User: The target is the small subunit of an NAD(P)H nitrite reductase from Thermoleophilia, and the binder is a nanobody.

Target sequence: MSTWTRIADVTDVPLLEGRSVELDGRRIAIFRLPDGWAATDAACPHRGGPLQDGIVADSCVTCPLHQRRFDLRSGAQVGGEDRVAVHEVEERDGGLWVRLAVAARVAA

Starting nanobody: QVQLQESGGGLVQPGGSLRLSCAASGFTYPAPWESWVRQAPGEGREWVSTIITRNGRTYYADSVKGRFTIARDNVKNTLYLLMDSLKSDDTAVYYCARSVYRTNSERYWGQGTQVTVSS

Co-folded model of the target and the binder:
Amino acid sequence: MSTWTRIADVTDVPLLEGRSVELDGRRIAIFRLPDGWAATDAACPHRGGPLQDGIVADSCVTCPLHQRRFDLRSGAQVGGEDRVAVHEVEERDGGLWVRLAVAARVAA
Amino acid sequence: QVQLQESGGGLVQPGGSLRLSCAASGFTYPAPWESWVRQAPGEGREWVSTIITRNGRTYYADSVKGRFTIARDNVKNTLYLLMDSLKSDDTAVYYCARSVYRTNSERYWGQGTQVTVSS
């Protein structure tokens, strides 16, 4: 639930790029922004495209496959209804630490 | 002046093959990905395939998977689409598309090359 895990060094992720790692069976993407870091699920919710390989601009990432664009702070699709899960990420002592968000329960 | 120029289209029988080429010139930045998209008459544009520059991974629409191959020649700065086992549903104008490195909202497109699959 509230477990922080060190998943990478800060030097592993260039500015305005993303990289994927696996944490607790989930593949997540870590992005380096001019003003900090962001973490999301790596798979685009549309068709599973590799968000870590997208273009990072204006605090958003654009998926390479269908060019769906997601705000990296909120996870919301720009101009659409999809969302990508956003996780907590912090820089500590030259490392990147992530705490996975608890998946929201969708009422059945 | 930045330009993308598609070529290699034509008329082909069902089951036939074509190789499309897209020559890029005038770009100052490497594209993080390059794609083929197509547009049939009266339809919207349909994504076909993408190649990722950093790692070379390729992705395909379900409608073309196993029949089309995207490839890049970095020496010639040319993107290819090898199309095998063509069907009438593949009839479309094919465009190469290249991301704009500094903005996600703009992409460059060529003029397109017509592929017609007809018996």
């Amino acid at each position: 639930m509230s477990t922080w895990t060190r998943i990478a060094d800060v030097t592993d992720v260039p500015l305005l790029e993303g990289r994927s790692v696996e944490l607790d069976g989930r593949r997540i993407a870590i992005f380096r922004l001019p003003d900090g870091w962001a973490a999301t699920d790596a798979a685009c919710p549309h068709r599973g495209g590799p968000l870590q390989d997208g273009i990072v601009a204006d605090s958003c990432v654009t998926c390479p496959l269908h060019q769906r664009r997601f705000d990296l702070r909120s996870g919301a699709q720009v101009g659409g209804e999809d969302r990508v899960a956003v996780h907590e990420v912090e820089e500590r002592d030259g490392g990147l630490w992530v705490r996975l968000a608890v998946a929201a329960r969708v009422a059945a | 002046q930045v330009q993308l120029q598609e070529s290699g289209g034509g008329l082909v029988q069902p089951g036939g093959s074509l190789r499309l080429s897209c020559a890029a010139s005038g770009f100052t930045y490497p594209a993080p990905w390059e794609s083929w998209v197509r547009q049939a008459p009266g339809e919207g544009r349909e994504w076909v395939s993408t190649i990722i520059t950093r790692n070379g991974r390729t992705y395909y629409a379900d409608s073309v998977k196993g029949r089309f191959t995207i490839a890049r020649d970095n020496v010639k700065n040319t993107l290819y689409l090898l199309m095998d086992s063509l069907k009438s549903d593949d009839t479309a104008v094919y465009y190469c598309a290249r991301s704009v490195y500094r903005t996600n909202s703009e992409r460059y497109w060529g003029q397109g090359t017509q592929v017609t699959v007809s018996s």

What is the site like?

Reply: It combines strands and loops. The target offers nonpolar surface at P50, I55, P64 and L65, charges at R19 and D53, and polar groups at T62, H66 and Q67. Numbering is sequential along each chain and follows no antibody scheme. All structures and binding effects here are computed predictions, not laboratory measurements.

User: With the starting nanobody as the current lead, what does R54E in CDR2 do?

Reply: It is predicted to impair binding severely. The binder's R54 forms a salt bridge with target D53 and lies against target R19 despite their like charges. The glutamate variant cannot be placed reliably, perhaps because D53 repels it.

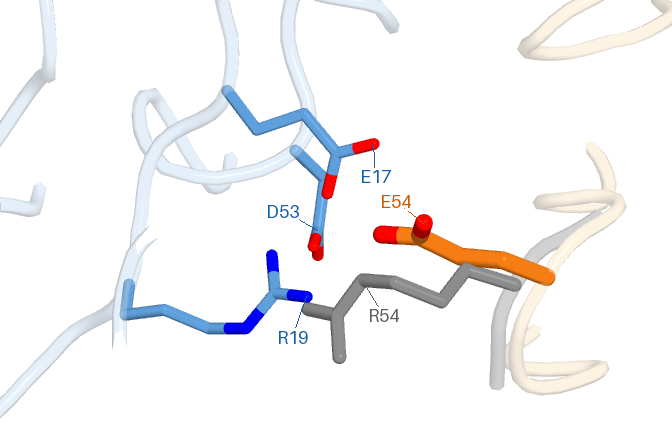
R54E is laid onto the earlier pose, with the old side chain gray, the new one orange, and target E17, R19 and D53 blue. In every panel, a dashed line is a polar contact in that particular model; only those that persist from model to model count as bonds in the text.

User: What about N104A in CDR3?

Reply: Predicted binding is essentially unchanged, so the replacement is not kept. Asparagine hydrogen-bonds to target T62, whereas alanine only grazes T62 and I55. The binder's W33 also loses contact with target G54. That hydrogen bond appears dispensable.

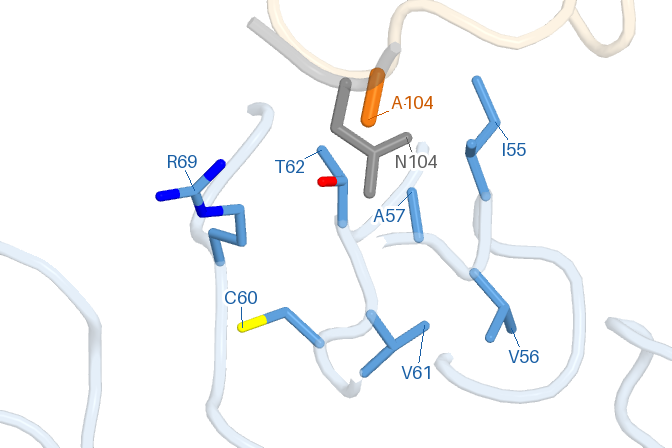
N104A is shown with target residues including I55, T62 and R69.

User: And Y59N in CDR2?

Reply: That gives a predicted loss. Tyrosine rests against target P50 and L65, while the asparagine variant has no dependable modelled position. A small polar amide probably cannot cover these nonpolar residues as the ring does.

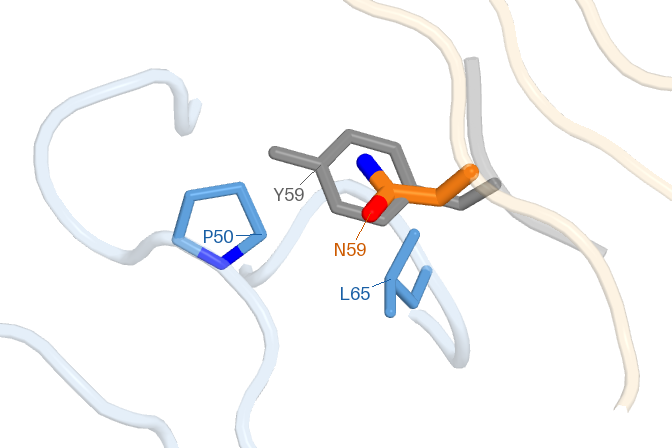
Y59N appears beside target P50 and L65.

User: How does R107S in CDR3 fare?

Reply: It makes no appreciable difference to predicted binding, and the current lead stays. Arginine touches and hydrogen-bonds to target Q67, while serine makes no consistent contact. The arginine seems to contribute little overall.

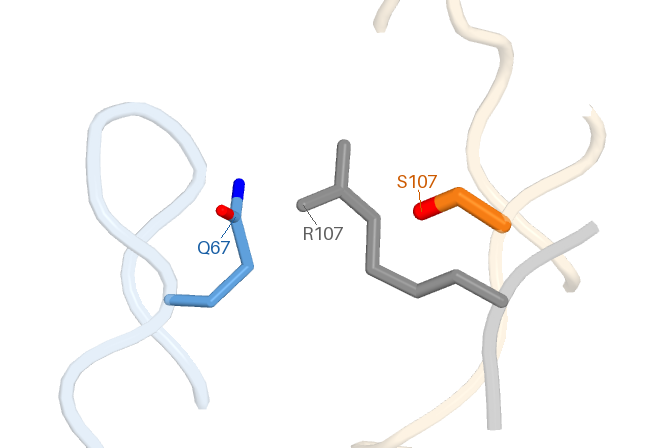
R107S is drawn with target Q67.

User: What happens with N104L?

Reply: This CDR3 replacement is predicted to impair binding. Asparagine contacts target T62, but with leucine the arrangement of the complex becomes uncertain. Since alanine is tolerated, leucine's bulk is a likelier cause than the missing hydrogen bond.

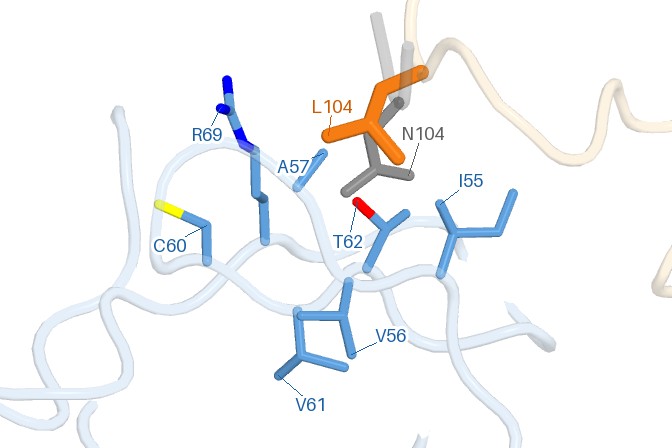
N104L is shown amid target residues including I55, T62 and R69.

User: And R107M?

Reply: It brings a predicted gain and becomes the current lead. Methionine still lies against target Q67, though without arginine's hydrogen bond. Serine also removes the charge yet gains nothing, so the benefit may come from keeping the contact with an uncharged side chain that sheds water more easily.

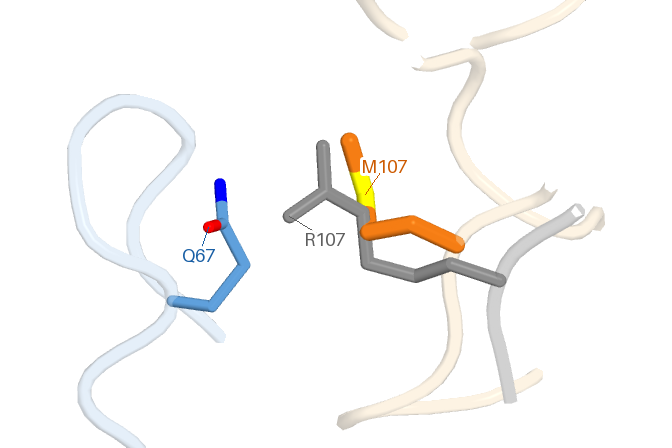
R107M appears next to target Q67.

User: What does I52Y in CDR2 do?

Reply: The predicted loss is large. Isoleucine sits against target D53 and P64, and no convincing placement emerges with tyrosine. The ring may be too big for that space.

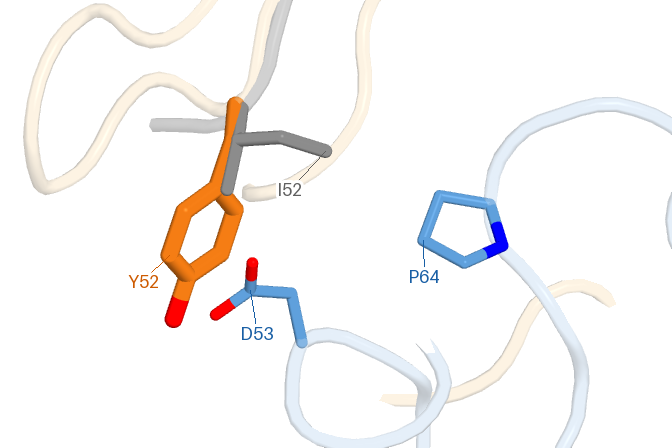
I52Y is overlaid on the earlier pose beside target D53 and P64.

User: How about R54Y?

Reply: It is predicted to impair binding greatly. Tyrosine cannot reproduce arginine's salt bridge to target D53, and the variant's position is unresolved. Since a neutral residue also fares badly, positive charge probably matters at this CDR2 position.

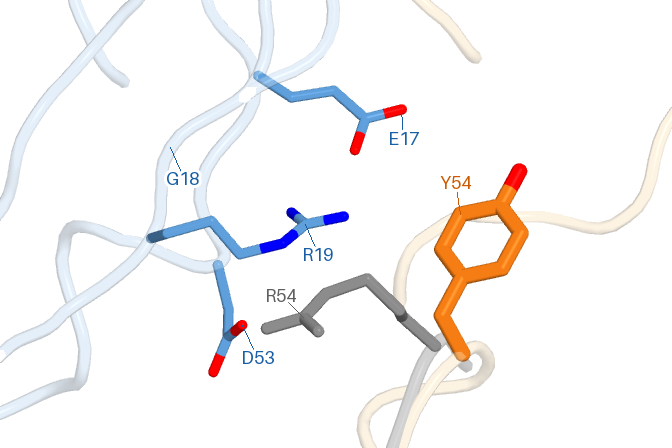
R54Y is superimposed on the earlier pose with target E17, G18, R19 and D53.

User: What does N104L do now that the binder carries M107?

Reply: Again there is a predicted loss. In the current lead, N104 makes a backbone hydrogen bond to target T62 and touches target R69. Leucine keeps neither contact and merely brushes target I55, suggesting that it fits this part of CDR3 poorly.

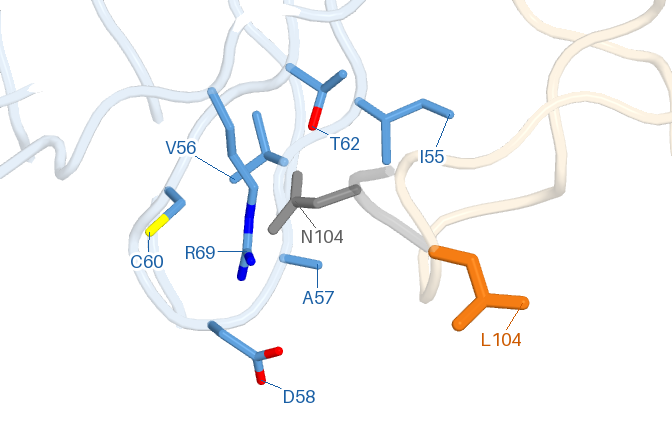
N104L is drawn with target residues including I55, D58, T62 and R69.

User: And S105P in CDR3?

Reply: This variant is predicted to improve binding and becomes the current lead, with M107 retained. Serine scarcely reaches target T62, whereas proline settles against it. Proline's ring adds nonpolar surface and restricts the backbone, and either could help.

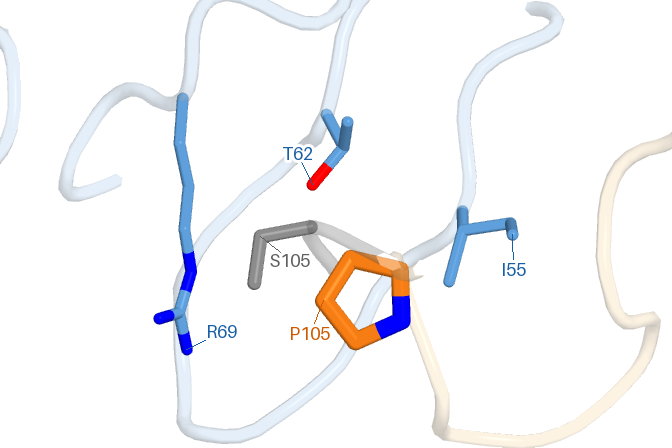
S105P is shown with target I55, T62 and R69.

User: What about R54K?

Reply: The result is a predicted loss. Lysine keeps the salt bridge to target D53 and adds a hydrogen bond to the backbone of target G18. However, it no longer rests against target R19, although it stays near that like charge. Charge alone seems insufficient, and arginine's flat guanidinium group may suit this spot better.

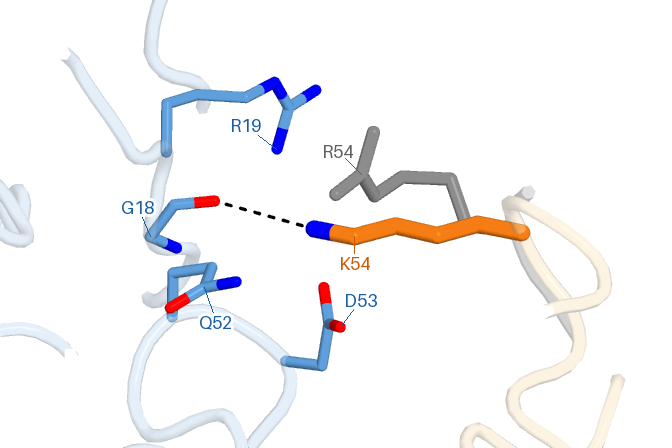
R54K appears with target G18, R19, Q52 and D53.

User: How does I52M fare?

Reply: It is predicted to impair binding sharply. Isoleucine's contacts with target D53 and P64 give way to an uncertain complex. Taken with the tyrosine variant, this suggests that the position needs a compact, branched shape as well as nonpolar character.

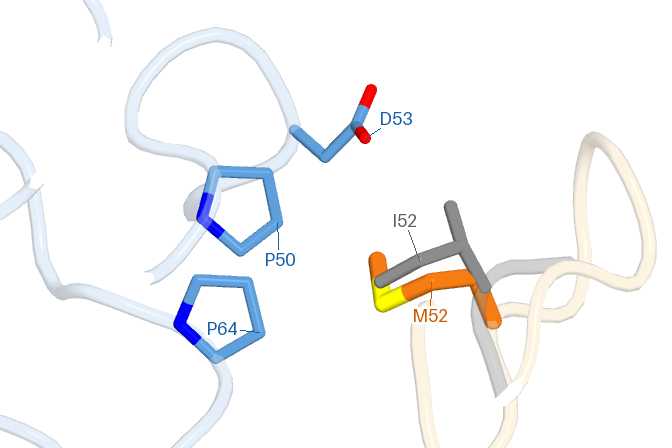
I52M is drawn beside target P50, D53 and P64.

User: And Y59I?

Reply: A large predicted loss follows. Isoleucine touches target P50 and L65 just as tyrosine does, and the binder's R57 gains a contact with P50. The contacts do not explain the outcome, though both replacements at this position remove an aromatic ring.

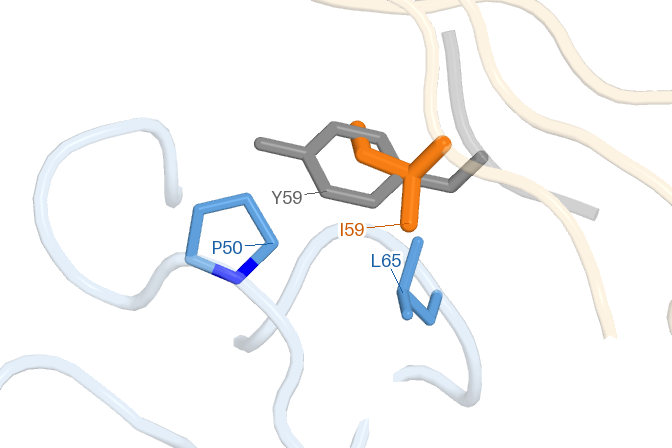
Y59I is shown with target P50 and L65.

User: What does T50M in CDR2 do?

Reply: It is predicted to impair binding heavily. Threonine touches target L65, while methionine also reaches target P50 and P64, and the binder's R102 now meets target E17. Wider contact need not mean a better fit, and the longer side chain may crowd the interface.

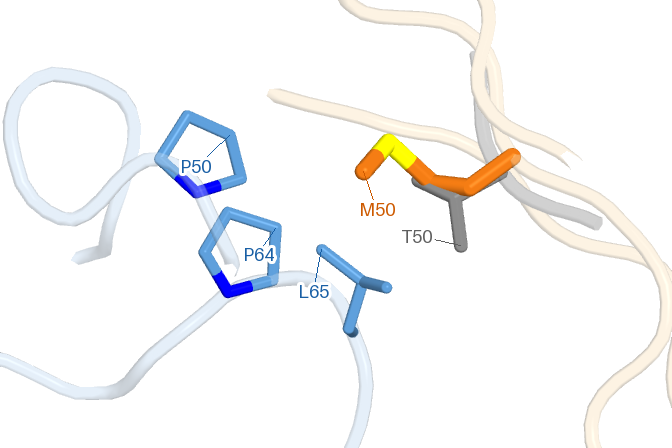
T50M appears among target P50, P64 and L65.

User: What about T50E?

Reply: Here too the predicted loss is large. Threonine lies against target L65, but the glutamate variant finds no reliable placement. Like methionine, it may be too long, and burying a charge beside leucine would probably add a further cost.

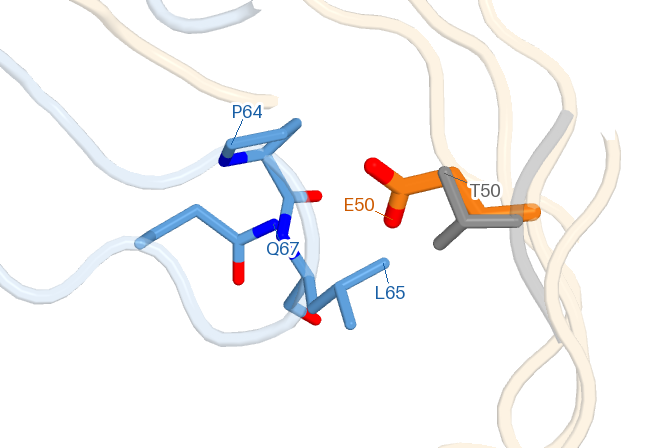
T50E is drawn with target P64, L65 and Q67.

User: How does Y101P in CDR3 fare?

Reply: It is predicted to impair binding. Both residues only skim target I55, and the binder's W47 gains a hydrogen bond to the backbone of target L65. These contacts leave the loss unexplained, though proline might constrain the loop unfavorably.

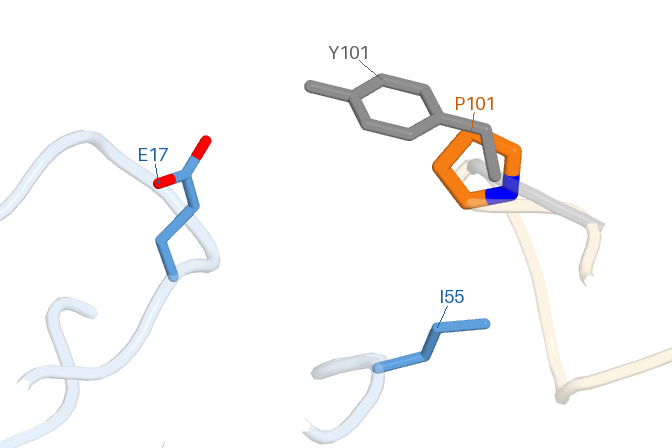
Y101P is shown near target E17 and I55.

User: And W33Q in CDR1?

Reply: That is a predicted loss. In the current lead, tryptophan spans target G54, I55, C63 and P64 and hydrogen-bonds to the P64 backbone. Glutamine only touches P64. The binder's N55 and Y59 gain hydrogen bonds to target D53, and its R57 gains a salt bridge there, but these apparently cannot make up for the broad ring.

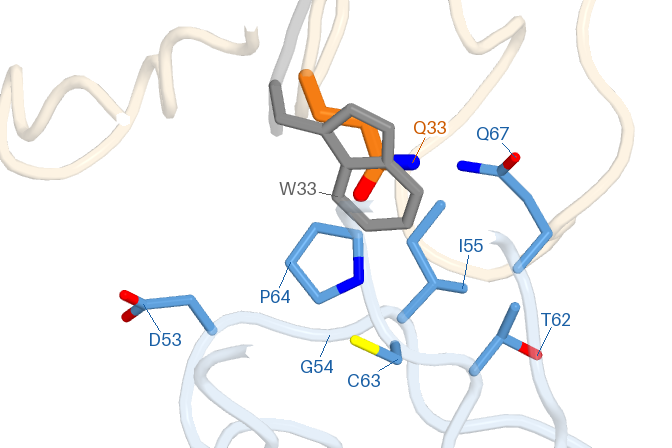
W33Q appears with target residues including G54, I55, C63 and P64.

User: What does S99P in CDR3 do?

Reply: It is predicted to improve binding and becomes the current lead. Serine hardly meets target I55, whereas proline rests against it, and the binder's I52 gains contact with target P50. The nonpolar ring plausibly suits I55 better than a hydroxyl does, and it may also steady the loop.

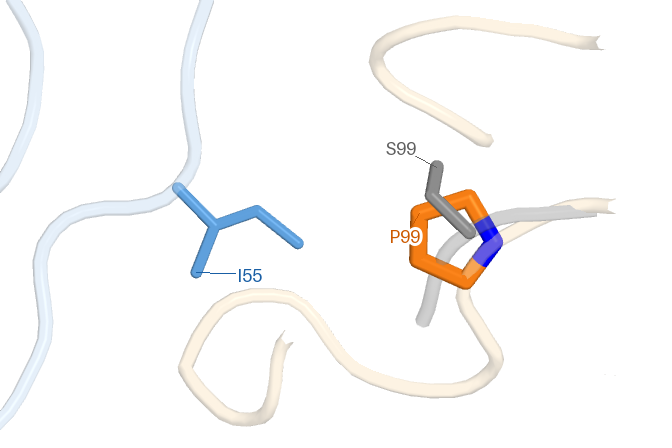
S99P is drawn beside target I55.

User: Which variant is best overall?

Reply: The one combining R107M, S105P and S99P. It shows a large predicted gain over the start, and its interface is modelled with confidence.

Its sequence is: QVQLQESGGGLVQPGGSLRLSCAASGFTYPAPWESWVRQAPGEGREWVSTIITRNGRTYYADSVKGRFTIARDNVKNTLYLLMDSLKSDDTAVYYCARPVYRTNPEMYWGQGTQVTVSS

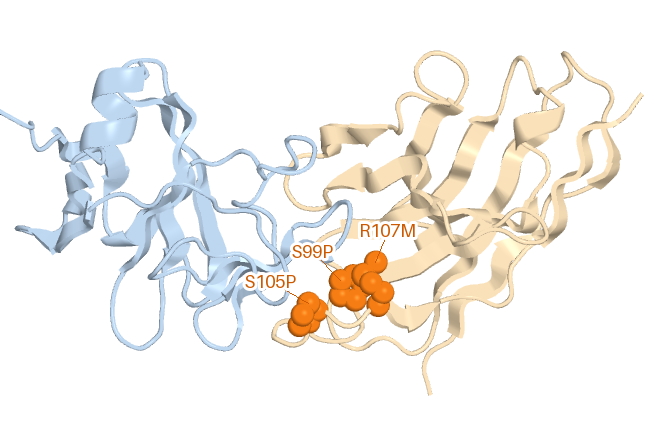
The whole final complex shows the target in pale blue and the binder in pale orange, with the side chains from S99P, S105P and R107M as orange spheres.

User: So what does this target want from a binder?

Reply: The predictions favor closely fitted cover for its nonpolar surface, together with a salt bridge. That means the binder's broad W33 over target G54, I55 and P64, its small T50 against target L65, its branched I52 beside target P50, D53 and P64, and its aromatic Y59 over target P50 and L65. At binder position 54, arginine is the preferred partner for target D53, even over lysine. The binder's P32 meets target I55 and its framework W47 meets target L65 and H66, but no variant tests either.

In CDR3, the predictions favor prolines at 99 and 105, both against target I55 and the latter also against T62, plus methionine at 107 against target Q67. Binder position 104 tolerates alanine.

They argue against longer side chains at binder positions 50 and 52, replacing arginine at 54, removing the rings at 33 and 59, leucine at 104, and proline at 101. Among these variants, proline helps predicted binding only where it also makes closer contact with the target.